Mutating an antibody against an Acholeplasmataceae iron chaperone

The starting design is an antibody Fv that sits with its heavy-chain CDR-H3 loop against the strands of its target, an iron chaperone from Acholeplasmataceae. Every structure and binding outcome here comes from computation, not experiment.

Target: MKMNEAVQDYILKQPEPQQSILLEIERRIGLLFPNATEVLSYGVPAFKGERVFFFYGGFKAHVSVFPPLPLDHPLSESLKRYRNDKGNLLFKIKQPIPYDLIEGVAKALFELYHK

Starting design: VH: EVQLVESGGGLVQPGGSLRLSCAASGFTFSDYFMNWVRQAPGKGLEWVGEIQSKLDGSTTHYAESVKGRFTISRDDSKNSLYLQMNSLKTEDTAVYYCARMNVYFEDLDLVADKDMPWGQGTTVTVSS VL: DIVMTQTPLSLSVTPGQPASISCKSSQSRPYLVIKSLLNWVLQKPGQSPQRLIYEASKRDSGVPDRFSGSGSGTDFTLKISRVEAEDVGVYYCMQMLQQPTFGQGTKLEIK

In silico complex, binder last:
């Protein structure tokens, strides 16, 4: 069952610009995976196929998507500037949000979790 | 003080059913993931399943060994966690624990809670 | 599914001597850092399990400082610098990434 209500509540409680960014992420990823269920997982929004494969959330100065791809994944060069010291992906709210790259991350995560 | 108290264990024949309860106190029950973990006689700990917090939609996940036979539910108004066990097998014989195993994002890291309370356990024996 | 493999499965230690327990994760698909969700749990004889270590290296409240956790990636270690009689029991590593998974347990005895 798709759990849109809890995800919507989470996103609508976020301050701007995080709220608008998360809504755009939700919109784009939802179009890519129309059969995926939306759930709140570990306190943040997530997309679930057979398993949860993509998490996203708002933070004080950035939004993030999880899990980060392995460092040896082909997208890692494009993601390098967004990784912190632990390898997690941060997209600062004062910088342009690379939505197309985030879509690429979601596609990669879907493939990795549903092989 | 956080307390978890299991009940409902007993002797049951293979193919039978049993319902376990876990009464929680000392915390806001609806905010937390709750888990069932079992331990067969002389064996190690085995995760049985989870039910996530109300905020997470109370989503459930199960170990493969129990999927389709066991159902986890919660009643947040009664601070209670349940495990409905159907089609019981002799290998389901164990002490069953409820545990609060909550995970959340803190900044960029997925972290566990500062505490992980466990109940005292309730014994289920499946024997013909 | 992630498999957690502990070594050794049994330890017999003279009081006052150190002990070391290894835990390795099979980690077939995880892309999150498992270290932040790696726990060590002790079950003393006749008691319920209780957590000793979280985030691979942080002690729970009330846990003596002779217990220390370390490791990263897929390899983790619990050390007891000086084993005491009250330390007897079964030690489990447990990861909580996606779903909780326990190692087989390591039984610690006093010789």
């Amino acid at each position: 069952m798709k759990m849109n209500e809890a995800v919507q509540d989470y996103i609508l409680k976020q301050p701007e610009p995080q709220q608008s960014i998360l809504l755009e992420i939700e919109r784009r990823i939802g179009l890519l995976f129309p059969n995926a269920t939306e759930v709140l997982s570990y306190g943040v929004p997530a997309f679930k196929g057979e398993r949860v494969f993509f998490f996203y959330g708002g933070f004080k100065a950035h939004v993030s998507v999880f899990p980060p791809l392995p460092l040896d994944h082909p997208l890692s060069e494009s993601l390098k500037r967004y990784r912190n010291d632990k390898g997690n992906l941060l997209f600062k709210i004062k910088q342009p949000i690379p939505y197309d790259l985030i879509e690429g991350v979601a596609k990669a995560l879907f493939e990795l979790y549903h092989k | 003080e956080v307390q978890l108290v299991e009940s409902g264990g007993g002797l049951v024949q293979p193919g039978g059913s049993l319902r376990l309860s876990c009464a929680a106190s000392g915390f806001t029950f609806s905010d937390y993931f709750m888990n069932w973990v079992r331990q067969a006689p002389g064996k190690g700990l085995e995760w049985v399943g989870e039910i996530q917090s109300k905020l997470d939609g109370s989503t459930t996940h199960y170990a493969e060994s129990v999927k389709g036979r066991f159902t986890i539910s919660r009643d947040d108004s009664k601070n209670s966690l349940y495990l409905q066990m159907n089609s019981l097998k002799t290998e389901d014989t164990a002490v069953y624990y409820c545990a609060r195993m909550n995970v959340y994002f803190e900044d960029l890291d997925l972290v566990a809670d500062k505490d992980m309370p466990w109940g005292q356990g309730t014994t289920v024996t499946v024997s013909s | 599914d992630i498999v957690m493999t502990q070594t050794p499965l049994s330890l017999s230690v003279t009081p006052g001597q150190p002990a070391s327990i290894s835990c390795k994760s099979s980690q077939s698909r995880p892309y999150l850092v498992i270290k932040s969700l790696l726990n060590w749990v002790l079950q003393k004889p006749g008691q319920s399990p209780q957590r000793l270590i979280y985030e691979a290296s942080k002690r729970d409240s009330g846990v003596p400082d002779r217990f220390s956790g370390s490791g990263s990636g897929t390899d983790f270690t619990l050390k007891i610098s000086r084993v005491e009689a009250e330390d007897v029991g079964v030690y489990y590593c447990m990861q909580m990434l996606q779903q909780p998974t326990f190692g087989q347990g390591t039984k610690l005895e006093i010789k």

Numbering runs sequentially along each chain. Target Y42 is surrounded by heavy-chain F33, V103, F105 and L110, and hydrogen-bonds to the backbone of light-chain Q98. Heavy-chain L55 and D56 rest on target L40, heavy-chain D109 forms a salt bridge with target K86, and light-chain Y31 and L32 lie against target P67. Each variant is compared with the template, the best design so far.

Suppose the heavy chain takes D to I at position 56 and L to G at position 108. The aspartate touches target L40 and S41 and hydrogen-bonds to the G43 backbone; the leucine touches target H62, N88 and L90. What happens to binding?

Prediction: Binding increases, and this variant becomes the template. The isoleucine retains only target L40, while the glycine keeps a backbone hydrogen bond to target N88. Shedding bulk may let CDR-H3 settle more comfortably, though the pair does not separate the two effects.

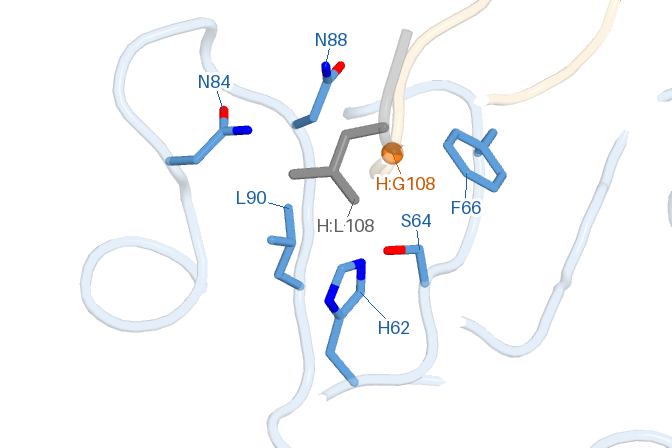
Heavy-chain L to G at position 108 near target H62, N88 and L90, with the old side chain gray, the new residue orange and the target blue. These views use one predicted model apiece and draw its polar contacts as dashes; the text goes by what most predictions agree on, which may be fewer bonds.

Light-chain R29 has no steady target contact, and light-chain Y31 now leans on target Y113. Do R to M at position 29 and Y to W at position 31 tighten or loosen the modelled complex?

Prediction: They loosen it, so the template stays. Neither new residue holds a steady contact. Losing the packing on target Y113 may contribute, but either mutation could be responsible.

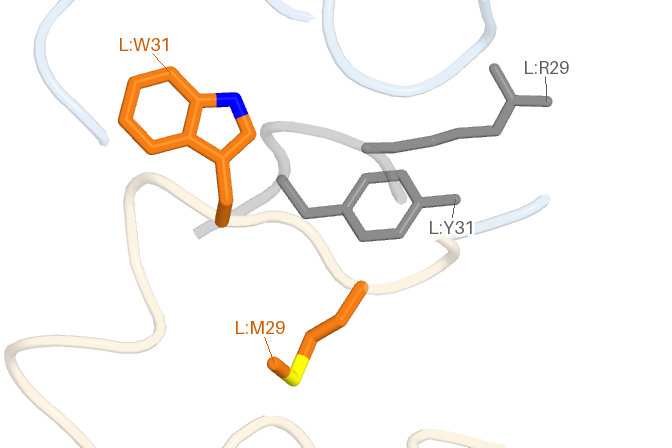
Light-chain R to M at position 29 and Y to W at position 31, with the old binder overlaid on the new pose.

Heavy-chain D107 grazes target F59 and H62, while heavy-chain L110 rests on target Y42. Would D to G at position 107 with L to I at position 110 help or hurt the interaction?

Prediction: Hurt, and neither is kept. The variant cannot be placed reliably on the target, so contacts offer no explanation. A second consecutive glycine might make the loop too flexible, or isoleucine's earlier branching might fit poorly.

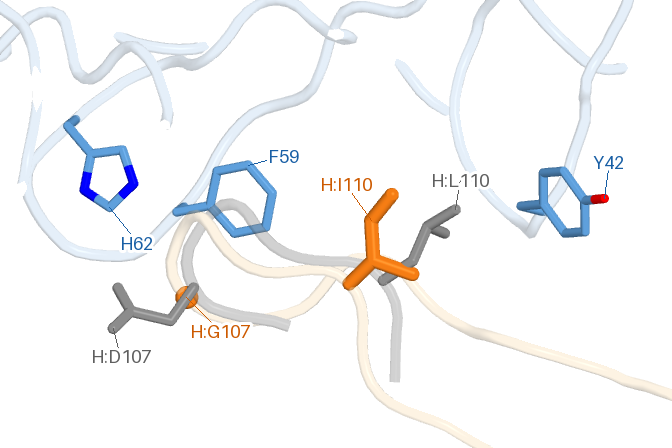
Heavy-chain D to G at position 107 and L to I at position 110, with target Y42, F59 and H62.

Light-chain L97 only brushes target Y42. Does L to F at position 97 push affinity up or down?

Prediction: Up, by a large margin, and the mutation joins the template. The phenylalanine reaches target Y42, F55, F66, P67 and Y113, probably filling an aromatic pocket that leucine leaves largely empty. Hydrogen bonds also appear from the heavy-chain D107 backbone to target H62 and from light-chain Q98 to the target V52 backbone.

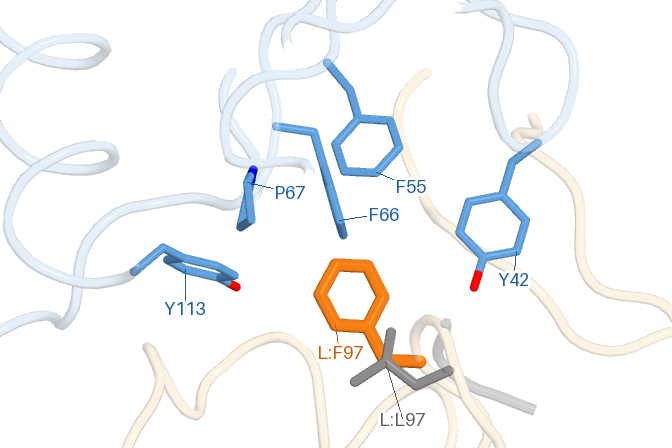
Light-chain L to F at position 97, with target Y42, F55, F66, P67 and Y113.

Heavy-chain F105 nestles among target Y42, V44, F55, F59 and F66. Does F to L at position 105 weaken or strengthen binding?

Prediction: It weakens binding, so phenylalanine stays. Leucine holds only target V44 and F66. Although still hydrophobic, it seems too small to span this aromatic surface.

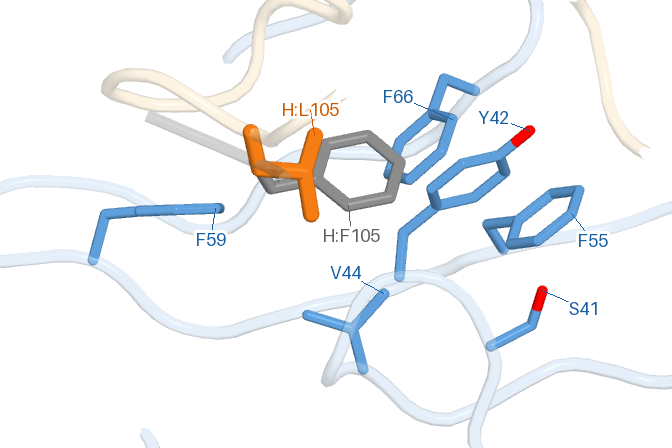
Heavy-chain F to L at position 105, with target Y42, V44, F55, F59 and F66.

In this template, light-chain R29 lies near another positive charge, target R51. What happens to binding with R to I at position 29?

Prediction: Binding decreases, and the mutation is dropped. Isoleucine merely skims target Y113. Removing a repulsion would ordinarily help, so the contacts do not explain this result.

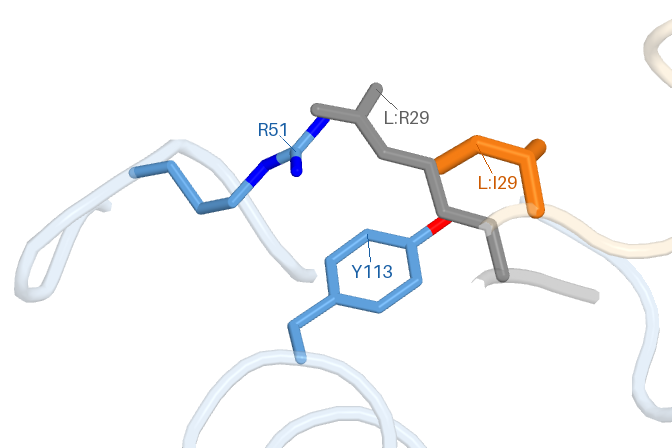
Light-chain R to I at position 29, with target R51 and Y113.

Heavy-chain L110 touches target Y42 and F66, both part of the pocket around light-chain F97. Do heavy-chain L to V at position 110 and light-chain F to S at position 97 tighten or loosen the modelled complex?

Prediction: They loosen it greatly, and the template stands. No dependable pose emerges. Both mutations shrink side chains facing the same hydrophobic patch, and serine is also polar, so lost packing is a plausible cause.

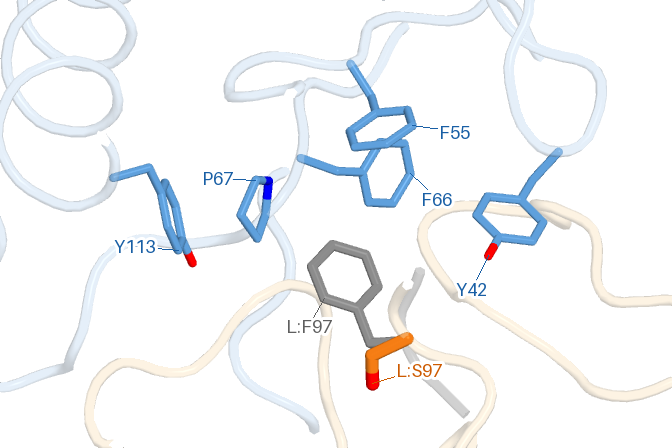
Light-chain F to S at position 97, with target Y42, F55, F66, P67 and Y113.

Would light-chain R to F at position 29, replacing the arginine near target R51 with an aromatic ring, help or hurt the interaction?

Prediction: Hurt, so arginine remains. The ring makes only glancing contact with target Y113, and heavy-chain D107 and D109 lose their hydrogen bonds to target H62 and N84. Some new packing appears elsewhere, apparently too little to compensate.

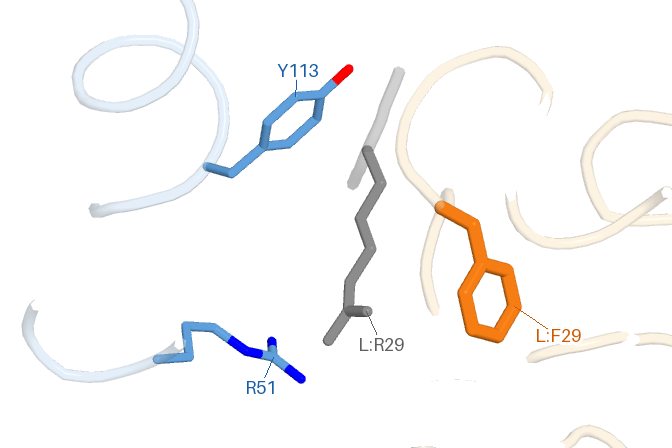
Light-chain R to F at position 29, with target R51 and Y113.

Heavy-chain G108 sits lightly against target F59, H62, S64, F66 and N88. Does G to M at position 108 move affinity up or down?

Prediction: Sharply down, and glycine is retained. Methionine packs against target H62 and L90, and its backbone hydrogen-bonds to N88. However, heavy-chain F105 loses target F59, and the loop's hydrogen bonds to target H62 and N84 disappear. The added bulk probably displaces its neighbours.

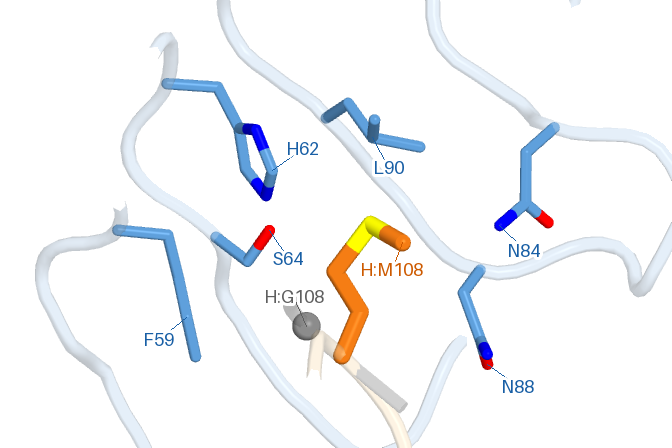
Heavy-chain G to M at position 108, with target F59, H62, N84, N88 and L90.

Light-chain P30 contacts target P70 and Y113. Does P to L at position 30 weaken or strengthen binding?

Prediction: It strengthens binding and is carried forward. Leucine lies against target P67 and Y113. Light-chain Y31 now meets target P70 and hydrogen-bonds to the L71 backbone, while light-chain V33 reaches target P68. Releasing proline's backbone constraint may let CDR-L1 follow this target loop more closely.

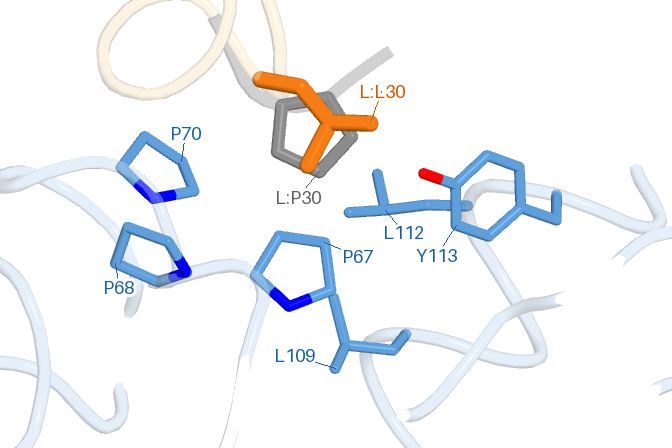
Light-chain P to L at position 30, with target P67, P68, P70 and Y113.

Consider heavy-chain D to I at position 107 with light-chain L to M at position 32. The aspartate's backbone hydrogen-bonds to target H62, and the leucine touches target P68 and L71. What happens to binding?

Prediction: Binding decreases steeply, and both are discarded. Methionine keeps leucine's partners and adds target G87, but isoleucine makes only faint contacts and loses the backbone bond. Heavy-chain F105 also loses its packing on target Y42 and F55. This suggests a disturbed CDR-H3, without isolating either mutation.

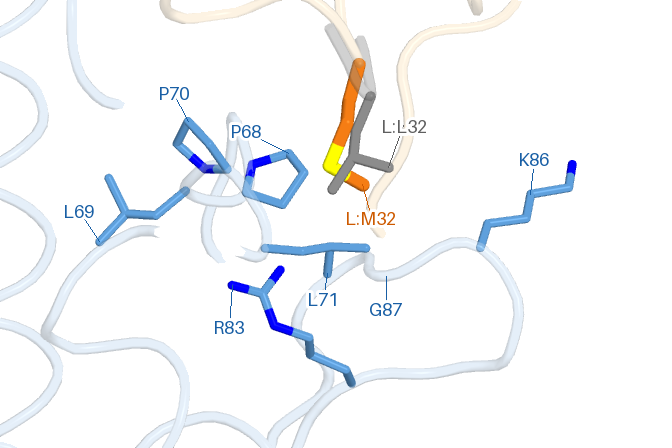
Light-chain L to M at position 32, with target P68, L71 and G87.

Light-chain L30 touches target P67 and Y113, and light-chain F97 touches target Y42, F55, F66 and P67. Do L to Y at position 30 and F to D at position 97 tighten or loosen the modelled complex?

Prediction: They loosen it severely, leaving the template unchanged. Tyrosine keeps target Y113 and hydrogen-bonds to R51, but aspartate scarcely reaches target Y42 and Y113. Trading a ring for a short, charged group at a hydrophobic pocket is probably costly, though the tyrosine may share the blame.

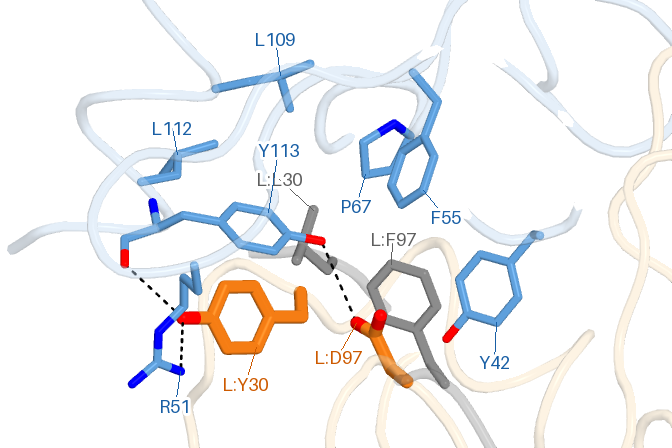
Light-chain L to Y at position 30 and F to D at position 97, with target Y42, R51, F55, P67 and Y113.

Light-chain Y31 rests on target P70 and hydrogen-bonds to the target L71 backbone. Would Y to G at position 31 help or hurt?

Prediction: Neither, really, and the template keeps tyrosine. Glycine has no lasting contact, and light-chain L30 slips off target P67. These interactions apparently contribute little net stability.

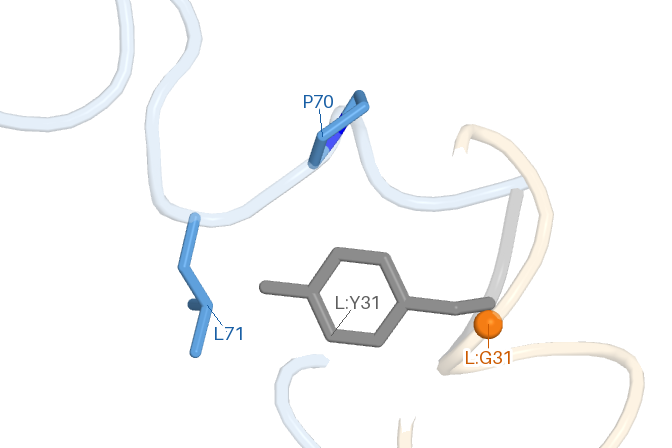
Light-chain Y to G at position 31, with target P70 and L71.

Heavy-chain G108 still skims the surface around target H62 and S64, while light-chain R29 now touches target L112. Do heavy-chain G to K at position 108 and light-chain R to M at position 29 push affinity up or down?

Prediction: Far down, so neither is adopted. The pose is too uncertain to assign contacts. Lysine may crowd heavy-chain position 108, as methionine seems to, and losing the arginine may add to the cost.

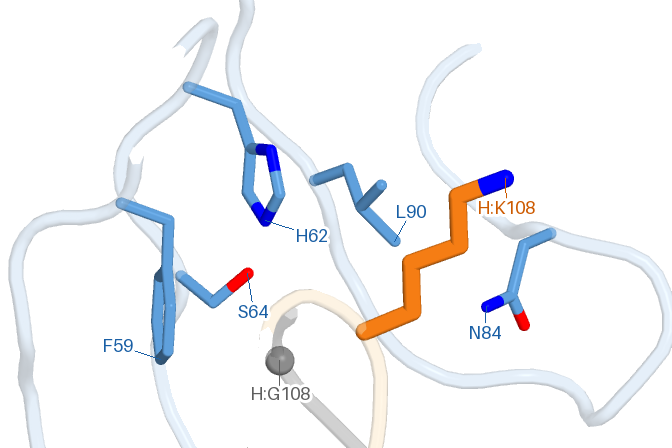
Heavy-chain G to K at position 108, with target F59, H62, S64, N84 and L90.

Heavy-chain F33 contacts target Y42, and heavy-chain I56 contacts target L40. Do F to I at position 33 and I to D at position 56 weaken or strengthen binding?

Prediction: They strengthen it, and both enter the template. Heavy-chain I33 keeps target Y42. The restored aspartate touches target L40 and S41 and hydrogen-bonds to the Y42 and G43 backbone, while heavy-chain L55 regains target L40. A carboxylate suits exposed backbone amides, which may explain the gain, although neither mutation is tested alone.

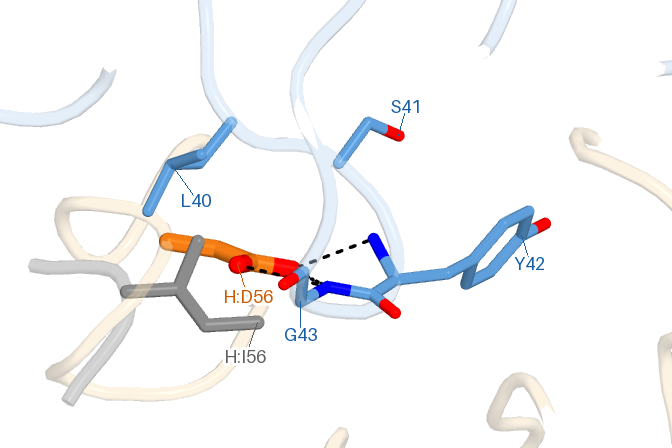
Heavy-chain I to D at position 56, with target L40, S41, Y42 and G43.

Light-chain V33 lies against target F66, P67 and P68. What happens to binding with V to A at position 33?

Prediction: Binding stays about level, and valine remains. Alanine keeps only target F66, while light-chain Q98 picks up target Y113. The lost proline contacts may be minor, or offset by that gain.

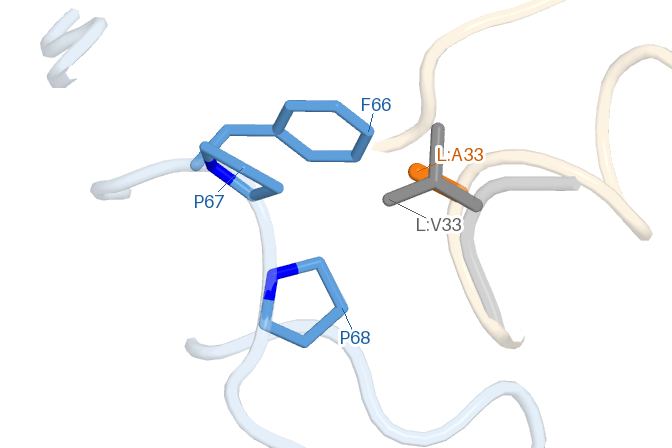
Light-chain V to A at position 33, with target F66, P67 and P68.

The best design overall is: VH: EVQLVESGGGLVQPGGSLRLSCAASGFTFSDYIMNWVRQAPGKGLEWVGEIQSKLDGSTTHYAESVKGRFTISRDDSKNSLYLQMNSLKTEDTAVYYCARMNVYFEDGDLVADKDMPWGQGTTVTVSS VL: DIVMTQTPLSLSVTPGQPASISCKSSQSRLYLVIKSLLNWVLQKPGQSPQRLIYEASKRDSGVPDRFSGSGSGTDFTLKISRVEAEDVGVYYCMQMFQQPTFGQGTKLEIK

It differs from the start by heavy-chain F to I at position 33 and L to G at position 108, and light-chain P to L at position 30 and L to F at position 97. It is predicted to bind far better, with a confidently modelled interface.

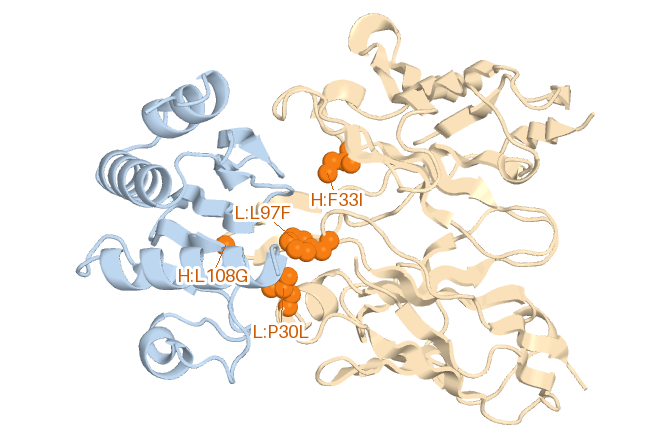
The whole final complex, with the target pale blue, the binder pale orange and side chains that differ from the start as orange spheres.

The predictions favor, above all, aromatic rings at light-chain position 97 and heavy-chain position 105 against target Y42, F55 and F66, with heavy-chain L110 alongside. They favor glycine at heavy-chain position 108, flanked by D107 and D109, whose polar contacts reach target H62, N84, K86 and N88. Leucine suits light-chain position 30, beside target P67 and Y113. Less certainly, aspartate suits heavy-chain position 56, where it meets the target backbone.

The predictions disfavor small or polar replacements for the two phenylalanines, bulk at heavy-chain position 108, and hydrophobic replacements for light-chain R29, though the reason there is unclear. Light-chain positions 31 and 33 each tolerate a smaller residue. Added contacts are not enough in themselves: this target appears to reward a binder that covers its aromatic patch while leaving CDR-H3 room to settle.